Q: The target is a putative blue copper protein from Flavihumibacter petaseus, or possibly one domain of it: MVFVSLAGCSKGDSYGSSGSNNNNGNNNTSTVLMENNNYSKASLTIKKGSTVTWKNNDYTTHNVTADDNSFNSGDIIAGYSYSRKFDASGTFPYHCTHHATMKATVVVN

The starting design is a 76-residue minibinder: SFYAKVYTFKDGSTLMRPFREKPDGTKEFGDAFIYKDKKGKLHPYPNIKSKKDLRKILKKRFSKKTIDKAIKELFQ

Folding the sequences together gives this model.
């Protein structure tokens, strides 16, 4: 049994492990964890132009699929990430297609 | 971060099978495998439902004998 942390893995609009900065002023990046068949933030509010990174800290496969189908990460396996820049204001509900109760929202101001 | 069973090949590459430990102490496995090649590059294999599916992926890189050993270890 080994506890594994995968650095440098990502999928989506950009690939690679990025150093996540949780400050809103400099890098405009936010991280959402996928763990226990949930997103770690039920609602995330960001500024227009910000990037959100979803990291799968779970042992099962998840994804990030917009309810209106405007974006879709595809499957994100254990230890992998997906990033997306949000350039338009709005409310973006999304879900995991593998787990019916796994849903959340990005609010872009 | 996640727990995984790990098989290490002779060339130093590894194959990982993610799981969680359930409250009763048994393992619940996901349906993905992660291959880390000898240069450290990660190769994800989602949606692996069976030993047969895994053999199909691994035969591109390893002999049947090596694959048999890896599967025995990862599925025990």
């Amino acid at each position: 049994m080994v506890f594994v942390s995968l650095a440098g893995c990502s999928k989506g609009d950009s690939y690679g492990s990025s150093g996540s900065n949780n400050n809103n002023g400099n890098n405009n990046t936010s991280t959402v964890l996928m763990e226990n068949n949930n997103y770690s933030k039920a609602s995330l509010t960001i500024k227009k132009g910000s990037t959100v990174t979803w990291k799968n800290n779970d042992y099962t496969t998840h994804n990030v699929t917009a309810d209106d189908n405007s974006f879709n990460s595809g499957d994100i396996i254990a230890g992998y990430s997906y990033s997306r820049k949000f350039d338009a204001s709005g409310t973006f509900p999304y879900h995991c297609t593998h787990h019916a109760t796994m849903k959340a929202t990005v609010v872009v101001n | 971060s996640f727990y995984a069973k790990v098989y290490t090949f002779k060339d130093g590459s590894t194959l990982m099978r993610p799981f969680r430990e359930k409250p009763d102490g048994t393992k619940e496995f996901g349906d993905a495998f992660i291959y880390k090649d000898k240069k450290g590059k990660l190769h994800p294999y989602p949606n692996i439902k069976s030993k047969k599916d895994l053999r199909k992926i691994l035969k591109k890189r390893f002999s049947k004998k090596t694959i048999d050993k890896a599967i025995k270890e990862l599925f025990q």

How does it sit?

A: All structures and outcomes here are computed, and none is measured. The binder's first residues pair with the target's N-terminus, while its strands lie across target loops. Binder R20 and E28 hydrogen-bond to target Y59, binder D31 hydrogen-bonds to target T61, and binder A32, I34 and P44 rest on target I77.

Q: The first round swaps Y3L and A4V in the binder's first strand. Y3 rests on target F3, and A4 shares a backbone hydrogen bond with target V2. Is this predicted to improve on the start?

A: Yes, and it becomes the baseline, the best design so far. L3 has no lasting contact, while the new valine meets target V4 and L6. Binder S1 gains hydrogen bonds to target E35 and N57, and binder F2 reaches N57. The binder's tip may be better seated, though neither swap is isolated.

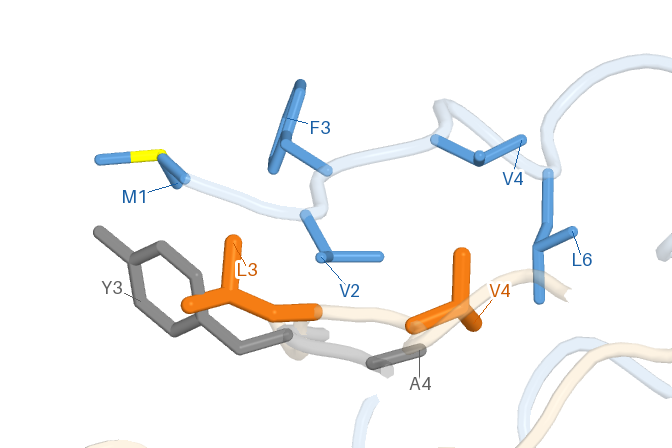
Y3L and A4V near target V2, F3, V4 and L6, with old side chains gray, new ones orange and target residues blue. These views use one predicted model apiece and draw its polar contacts as dashes; the text goes by what most predictions agree on, which may be fewer bonds.

Q: Next come G30L and D31P, in a loop. G30 grazes target Y59 and T60, and D31 bonds to target T61. Should they go forward?

A: No, predicted binding is far worse, with no reliable pose. Proline cannot replace the carboxylate's hydrogen bond, and both swaps restrict the backbone, so either could be responsible.

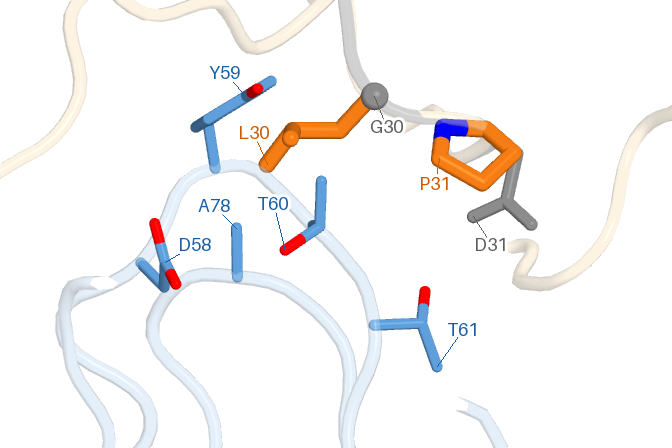
G30L and D31P laid onto the earlier pose, near target Y59, T60 and T61.

Q: Binder F2 nestles among target L6, N57, D58, Y59, A78 and G79, and F29 brushes target Y59. My colleague expects F2W with F29S to bind more poorly. Is that so?

A: Yes, much more poorly in the model. The binder shifts, W2 trades target L6 and N57 for A7, and S1 loses its bonds. Tryptophan may be too bulky here, though losing the F29 ring could also matter.

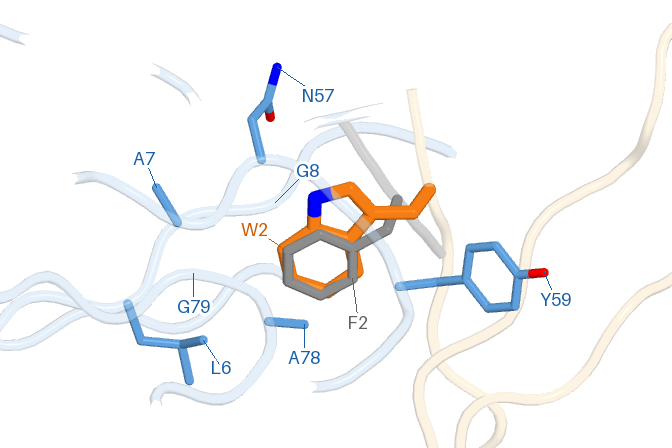
F2W near target A7, N57, Y59 and A78, with the old binder laid onto the new pose.

Q: In the fifth strand, L42 skims target C9 and Y80, and P44 rests on target I77 and Y80. Do L42M and P44V improve on the baseline?

A: No, they are predicted to be roughly equal, so the baseline stays. M42 makes no lasting contact and V44 keeps only I77. Binder P46 gains contacts with target T61 and D75, perhaps offsetting these losses and that of D31's bond.

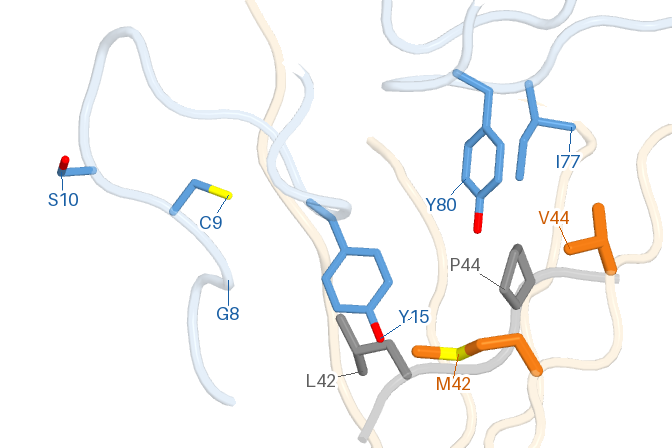
L42M and P44V near target C9, I77 and Y80.

Q: Should K5E and L42D be included? K5 only grazes target V2, and L42 is again the light contact with target C9 and Y80.

A: They are optional and left out, as predicted binding hardly changes. The pose shifts, E5 holds nothing steadily, and D42 still skims Y80. Both positions seem peripheral enough to accept an acid.

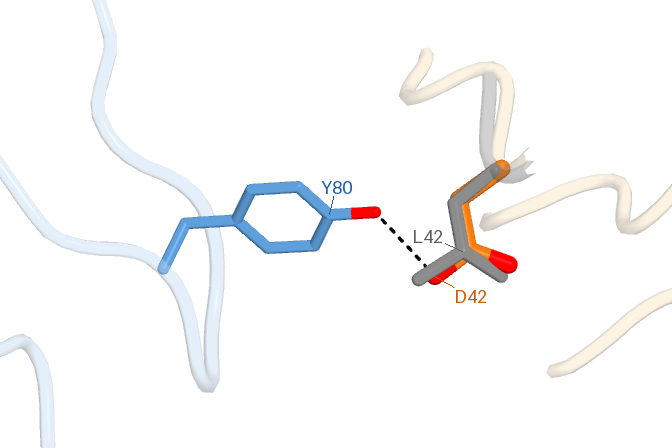
L42D near target Y80, with the old binder laid onto the new pose.

Q: F2I changes the ring lying among target N57, Y59 and A78, and F19Y changes a slight contact with Y59. Does this pair bind more poorly?

A: Yes, the prediction is worse. Y19 still brushes Y59, but I2 keeps only N57 and A78, and S1's bonds vanish. A branched side chain probably covers this patch less well than a flat ring.

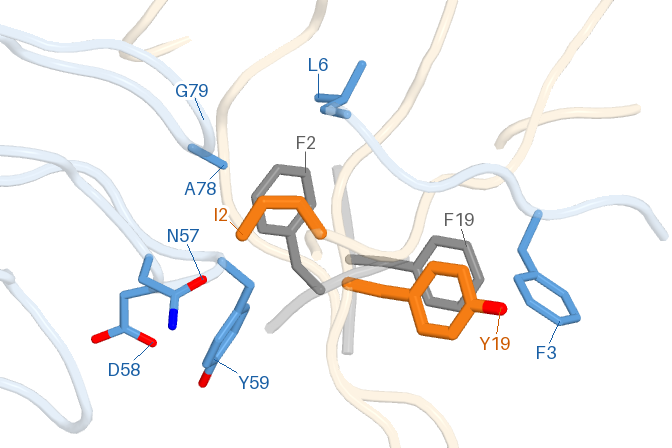
F2I and F19Y near target N57, D58, Y59 and A78.

Q: This round combines V6T, M16F and K27D. Binder V6 rests on target V2, while the other two have no stable partner. Is it an improvement?

A: Yes, a predicted improvement and the new baseline. T6 only grazes V2, and neither F16 nor D27 holds the target steadily, so the contacts don't explain the gain.

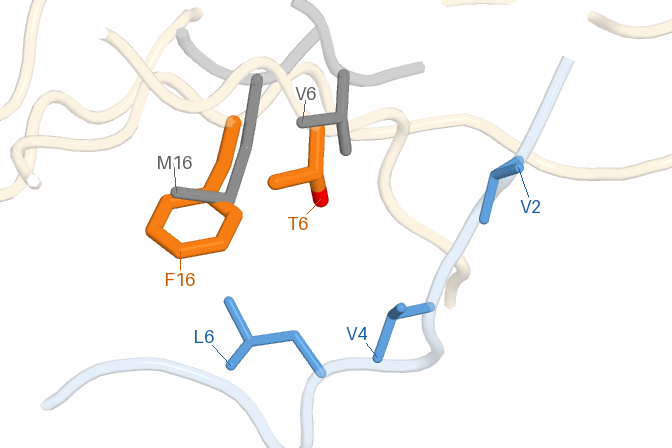
V6T and M16F near target V2, V4 and L6.

Q: Binder V4 lightly touches target F3 and V4, and R20 both lies against and bonds to target Y59. Should V4Y and R20T be kept?

A: No, they seem to undermine binding badly, and the model finds no convincing pose. Threonine probably cannot match arginine's reach, and the new tyrosine may crowd the first strand.

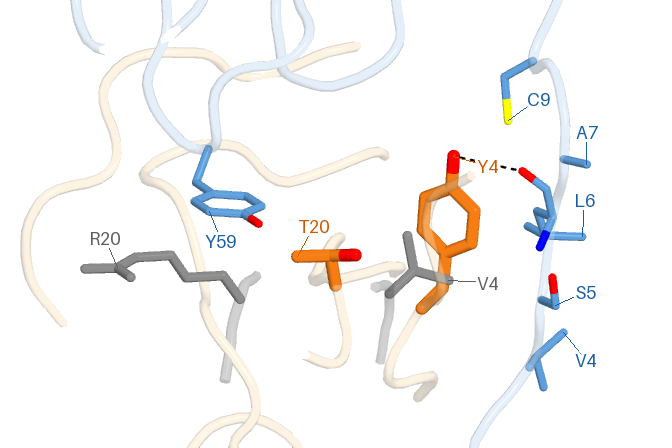
V4Y and R20T near target V4, L6 and Y59.

Q: What about R20L, F33V and L42R? Besides R20's hold on target Y59, F33 skims target I77 and L42 skims target Y80. Is binding weaker?

A: Far weaker, by prediction, and the pose moves. V33 and R42 keep their light contacts. L20 still lies against Y59 but cannot hydrogen-bond to it, which suggests that a greasy contact is not enough.

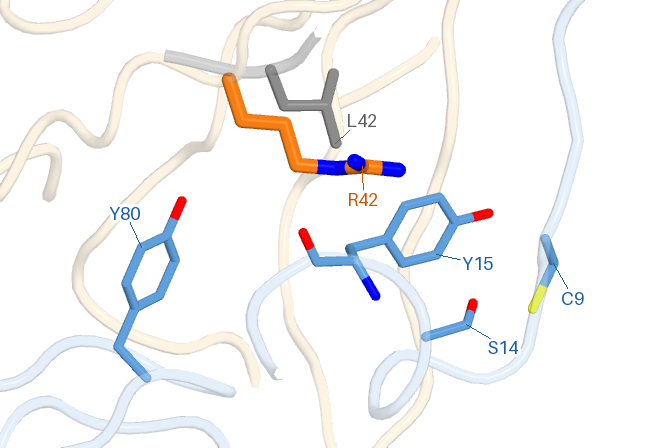
L42R near target Y15 and Y80.

Q: I34, in the fourth strand, rests on target I77, and F75, in a helix, has no target partner. Do I34A and F75Y improve matters?

A: Yes, the prediction improves, making this the baseline. A34 meets target Y15, binder L42 settles on target Y80, and D31 adds a bond to the backbone of target T61. The smaller side chain may make room for Y15, though F75Y could contribute.

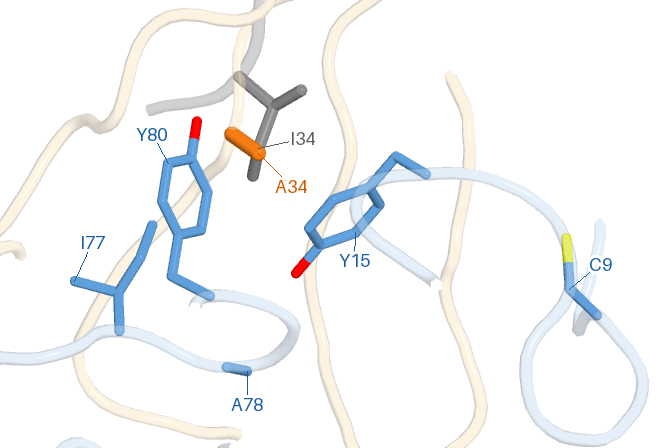
I34A near target Y15, I77 and Y80.

Q: Should E28D, D31V and E73K go forward? E28 bonds to and lies against target Y59, D31 grips target T61, and E73 is off the interface.

A: No, computed binding drops sharply. D28 keeps its Y59 contacts, but V31 lets go of T61, the pose shifts, and binder F2, F16 and A34 lose target Y15. Losing D31's polar grip is a plausible cause.

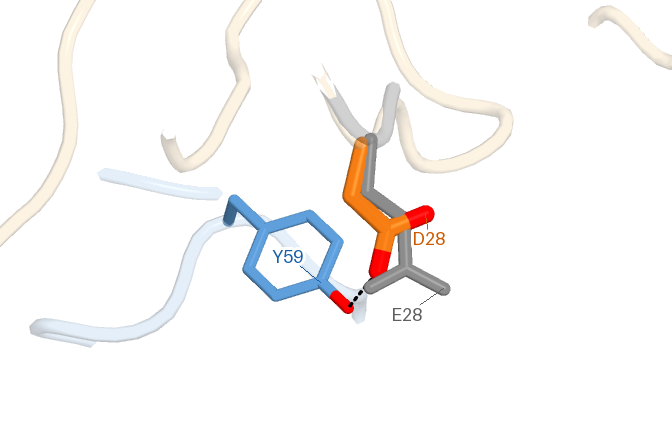
E28D near target Y59, with the old binder laid onto the new pose.

Q: R20K, D31T and F33Y alter the bonds to target Y59 and T61 and the light touch on target I77. Is my colleague right to expect poorer binding?

A: Yes, much poorer in the model. K20 lies on Y59 without bonding, T31 merely grazes T61, and Y33 still skims I77. Retaining charge or polarity apparently does not preserve hydrogen-bond geometry.

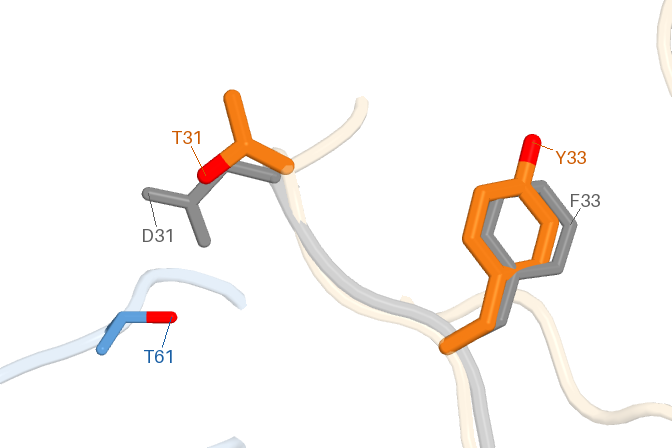
D31T and F33Y near target T61, with the old binder laid onto the new pose.

Q: Binder F2 now touches target Y15 as well as N57 to Y59, A78 and G79, while E73 touches nothing. Is F2S with E73K an improvement?

A: No, it is a large predicted step backward, without a dependable pose. Serine would leave most of the ring's space empty, although the charge reversal is not tested alone.

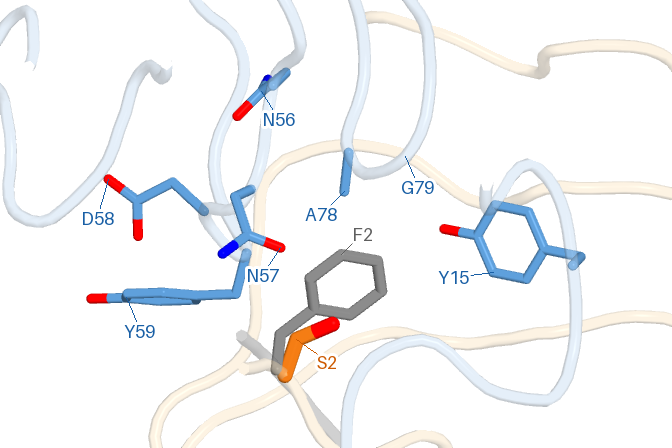
F2S laid onto the earlier pose, near target Y15, N57, Y59 and A78.

Q: Neither K5 nor E73 has a steady target partner. Should K5E and E73S be included?

A: They are optional, since predicted binding is about the same, and the baseline stands. Neither new residue engages the target, which probably explains the tolerance.

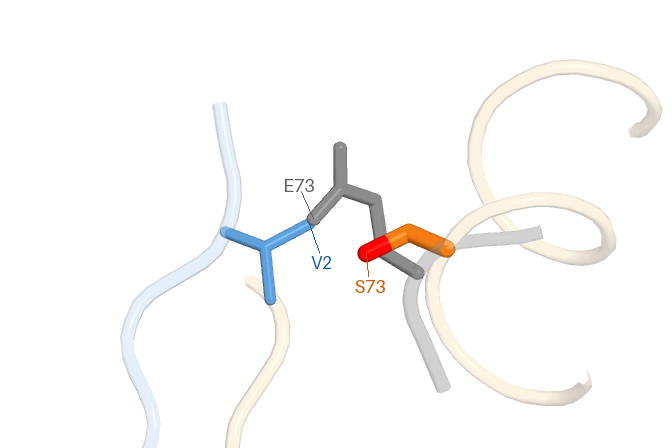
E73S, with target V2 drawn and the old binder laid onto the new pose.

Q: Next are F2V, T8E and F19Y. F2 fills its patch around target Y59 and A78, T8 has no partner, and F19 brushes Y59. Is binding poorer?

A: Yes, far poorer as modelled. The pose shifts, the valine keeps only A78, and S1's bonds disappear. Y19 reaches target K11 and G12, and E8 grazes target L6 and A7, but these apparently cannot replace the ring.

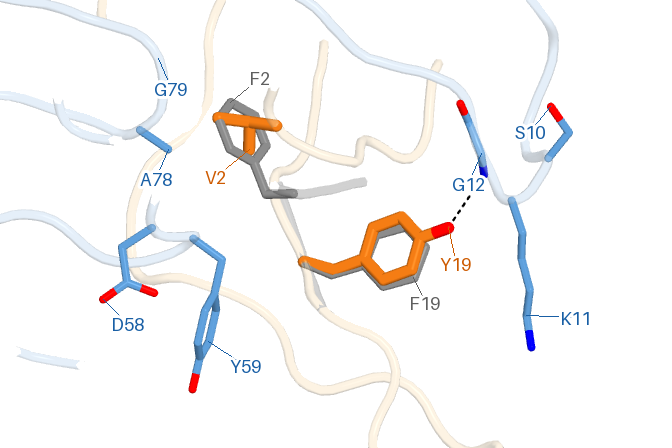
F2V and F19Y near target K11, G12, Y59 and A78, with the old binder laid onto the new pose.

Q: Binder F16 now rests on target Y15, and F29 skims target Y59. Do F16K and F29Y improve on the baseline?

A: No, the prediction is much worse and yields no trustworthy pose. Lysine removes a ring-to-ring contact, which may matter, though the added hydroxyl at 29 cannot be excluded.

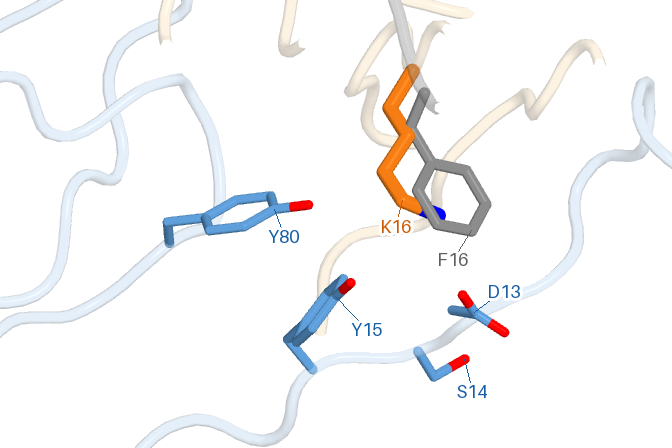
F16K near target Y15 and Y80.

Q: Should K10A, E28K and F33Y be kept? K10 has no partner, E28 bonds to target Y59, and F33 grazes target I77.

A: No, they are predicted to weaken binding greatly. K28 touches Y59 without bonding, and the binder shifts. R20 finds target N57, but S1's bonds and F2's contact with target Y15 go. A positive charge may sit badly near R20.

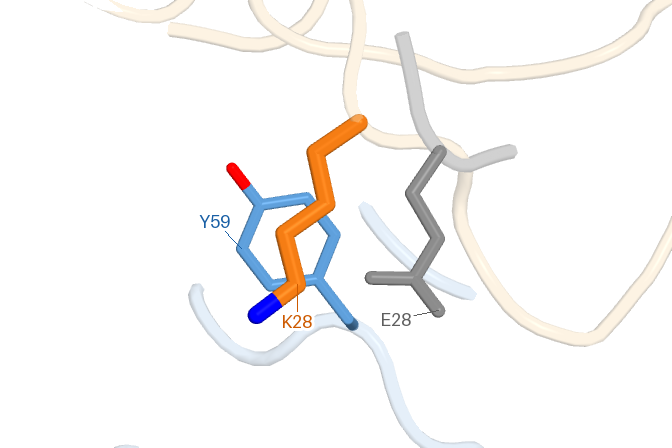
E28K near target Y59.

Q: K5 has no partner, and R20 holds target Y59. Does K5L with R20E bind more poorly?

A: Yes, far more poorly by prediction, with no credible pose. Since position 5 tolerates glutamate, suspicion falls on R20E, which removes the arginine and puts another acid near binder E28.

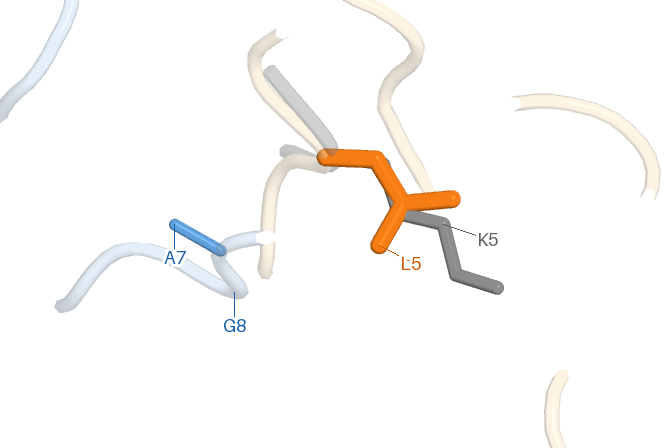
K5L laid onto the earlier pose, near target A7 and G8.

Q: Which design comes out best?

A: The one carrying Y3L, A4V, V6T, M16F, K27D, I34A and F75Y. It has a confidently modelled interface and is predicted to bind far better than the start: SFLVKTYTFKDGSTLFRPFREKPDGTDEFGDAFAYKDKKGKLHPYPNIKSKKDLRKILKKRFSKKTIDKAIKELYQ

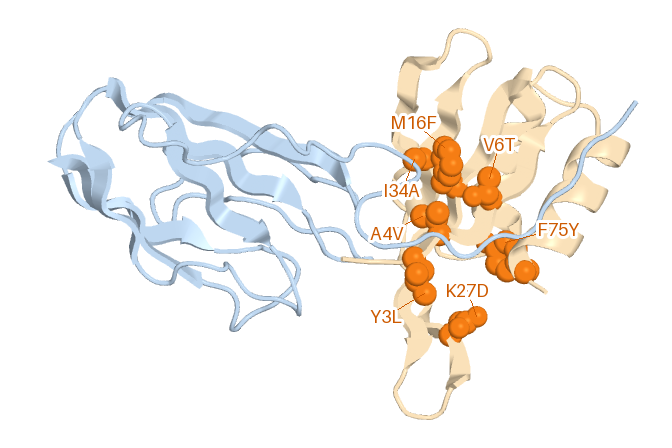
The final complex, with the target pale blue, the binder pale orange and changed side chains as orange spheres.

Q: What does this target want from a binder?

A: The predictions favor phenylalanine at binder position 2, covering target Y15, N57 to Y59, A78 and G79, with neighboring S1 bonded to target E35 and N57. They favor arginine at 20 and glutamate at 28 to hold target Y59, and aspartate at 31 for target T61. Nonpolar binder residues V4, F16, P18, A34 and L42 surround target Y15, while A32 and P44 cover target I77.

Avoid enlarging or shrinking F2, replacing R20, E28 or D31 even with similar residues, or putting lysine at 16. Binder positions 5, 42, 44 and 73 accept some changes. Because the swaps always come in groups, each single-position preference remains an inference.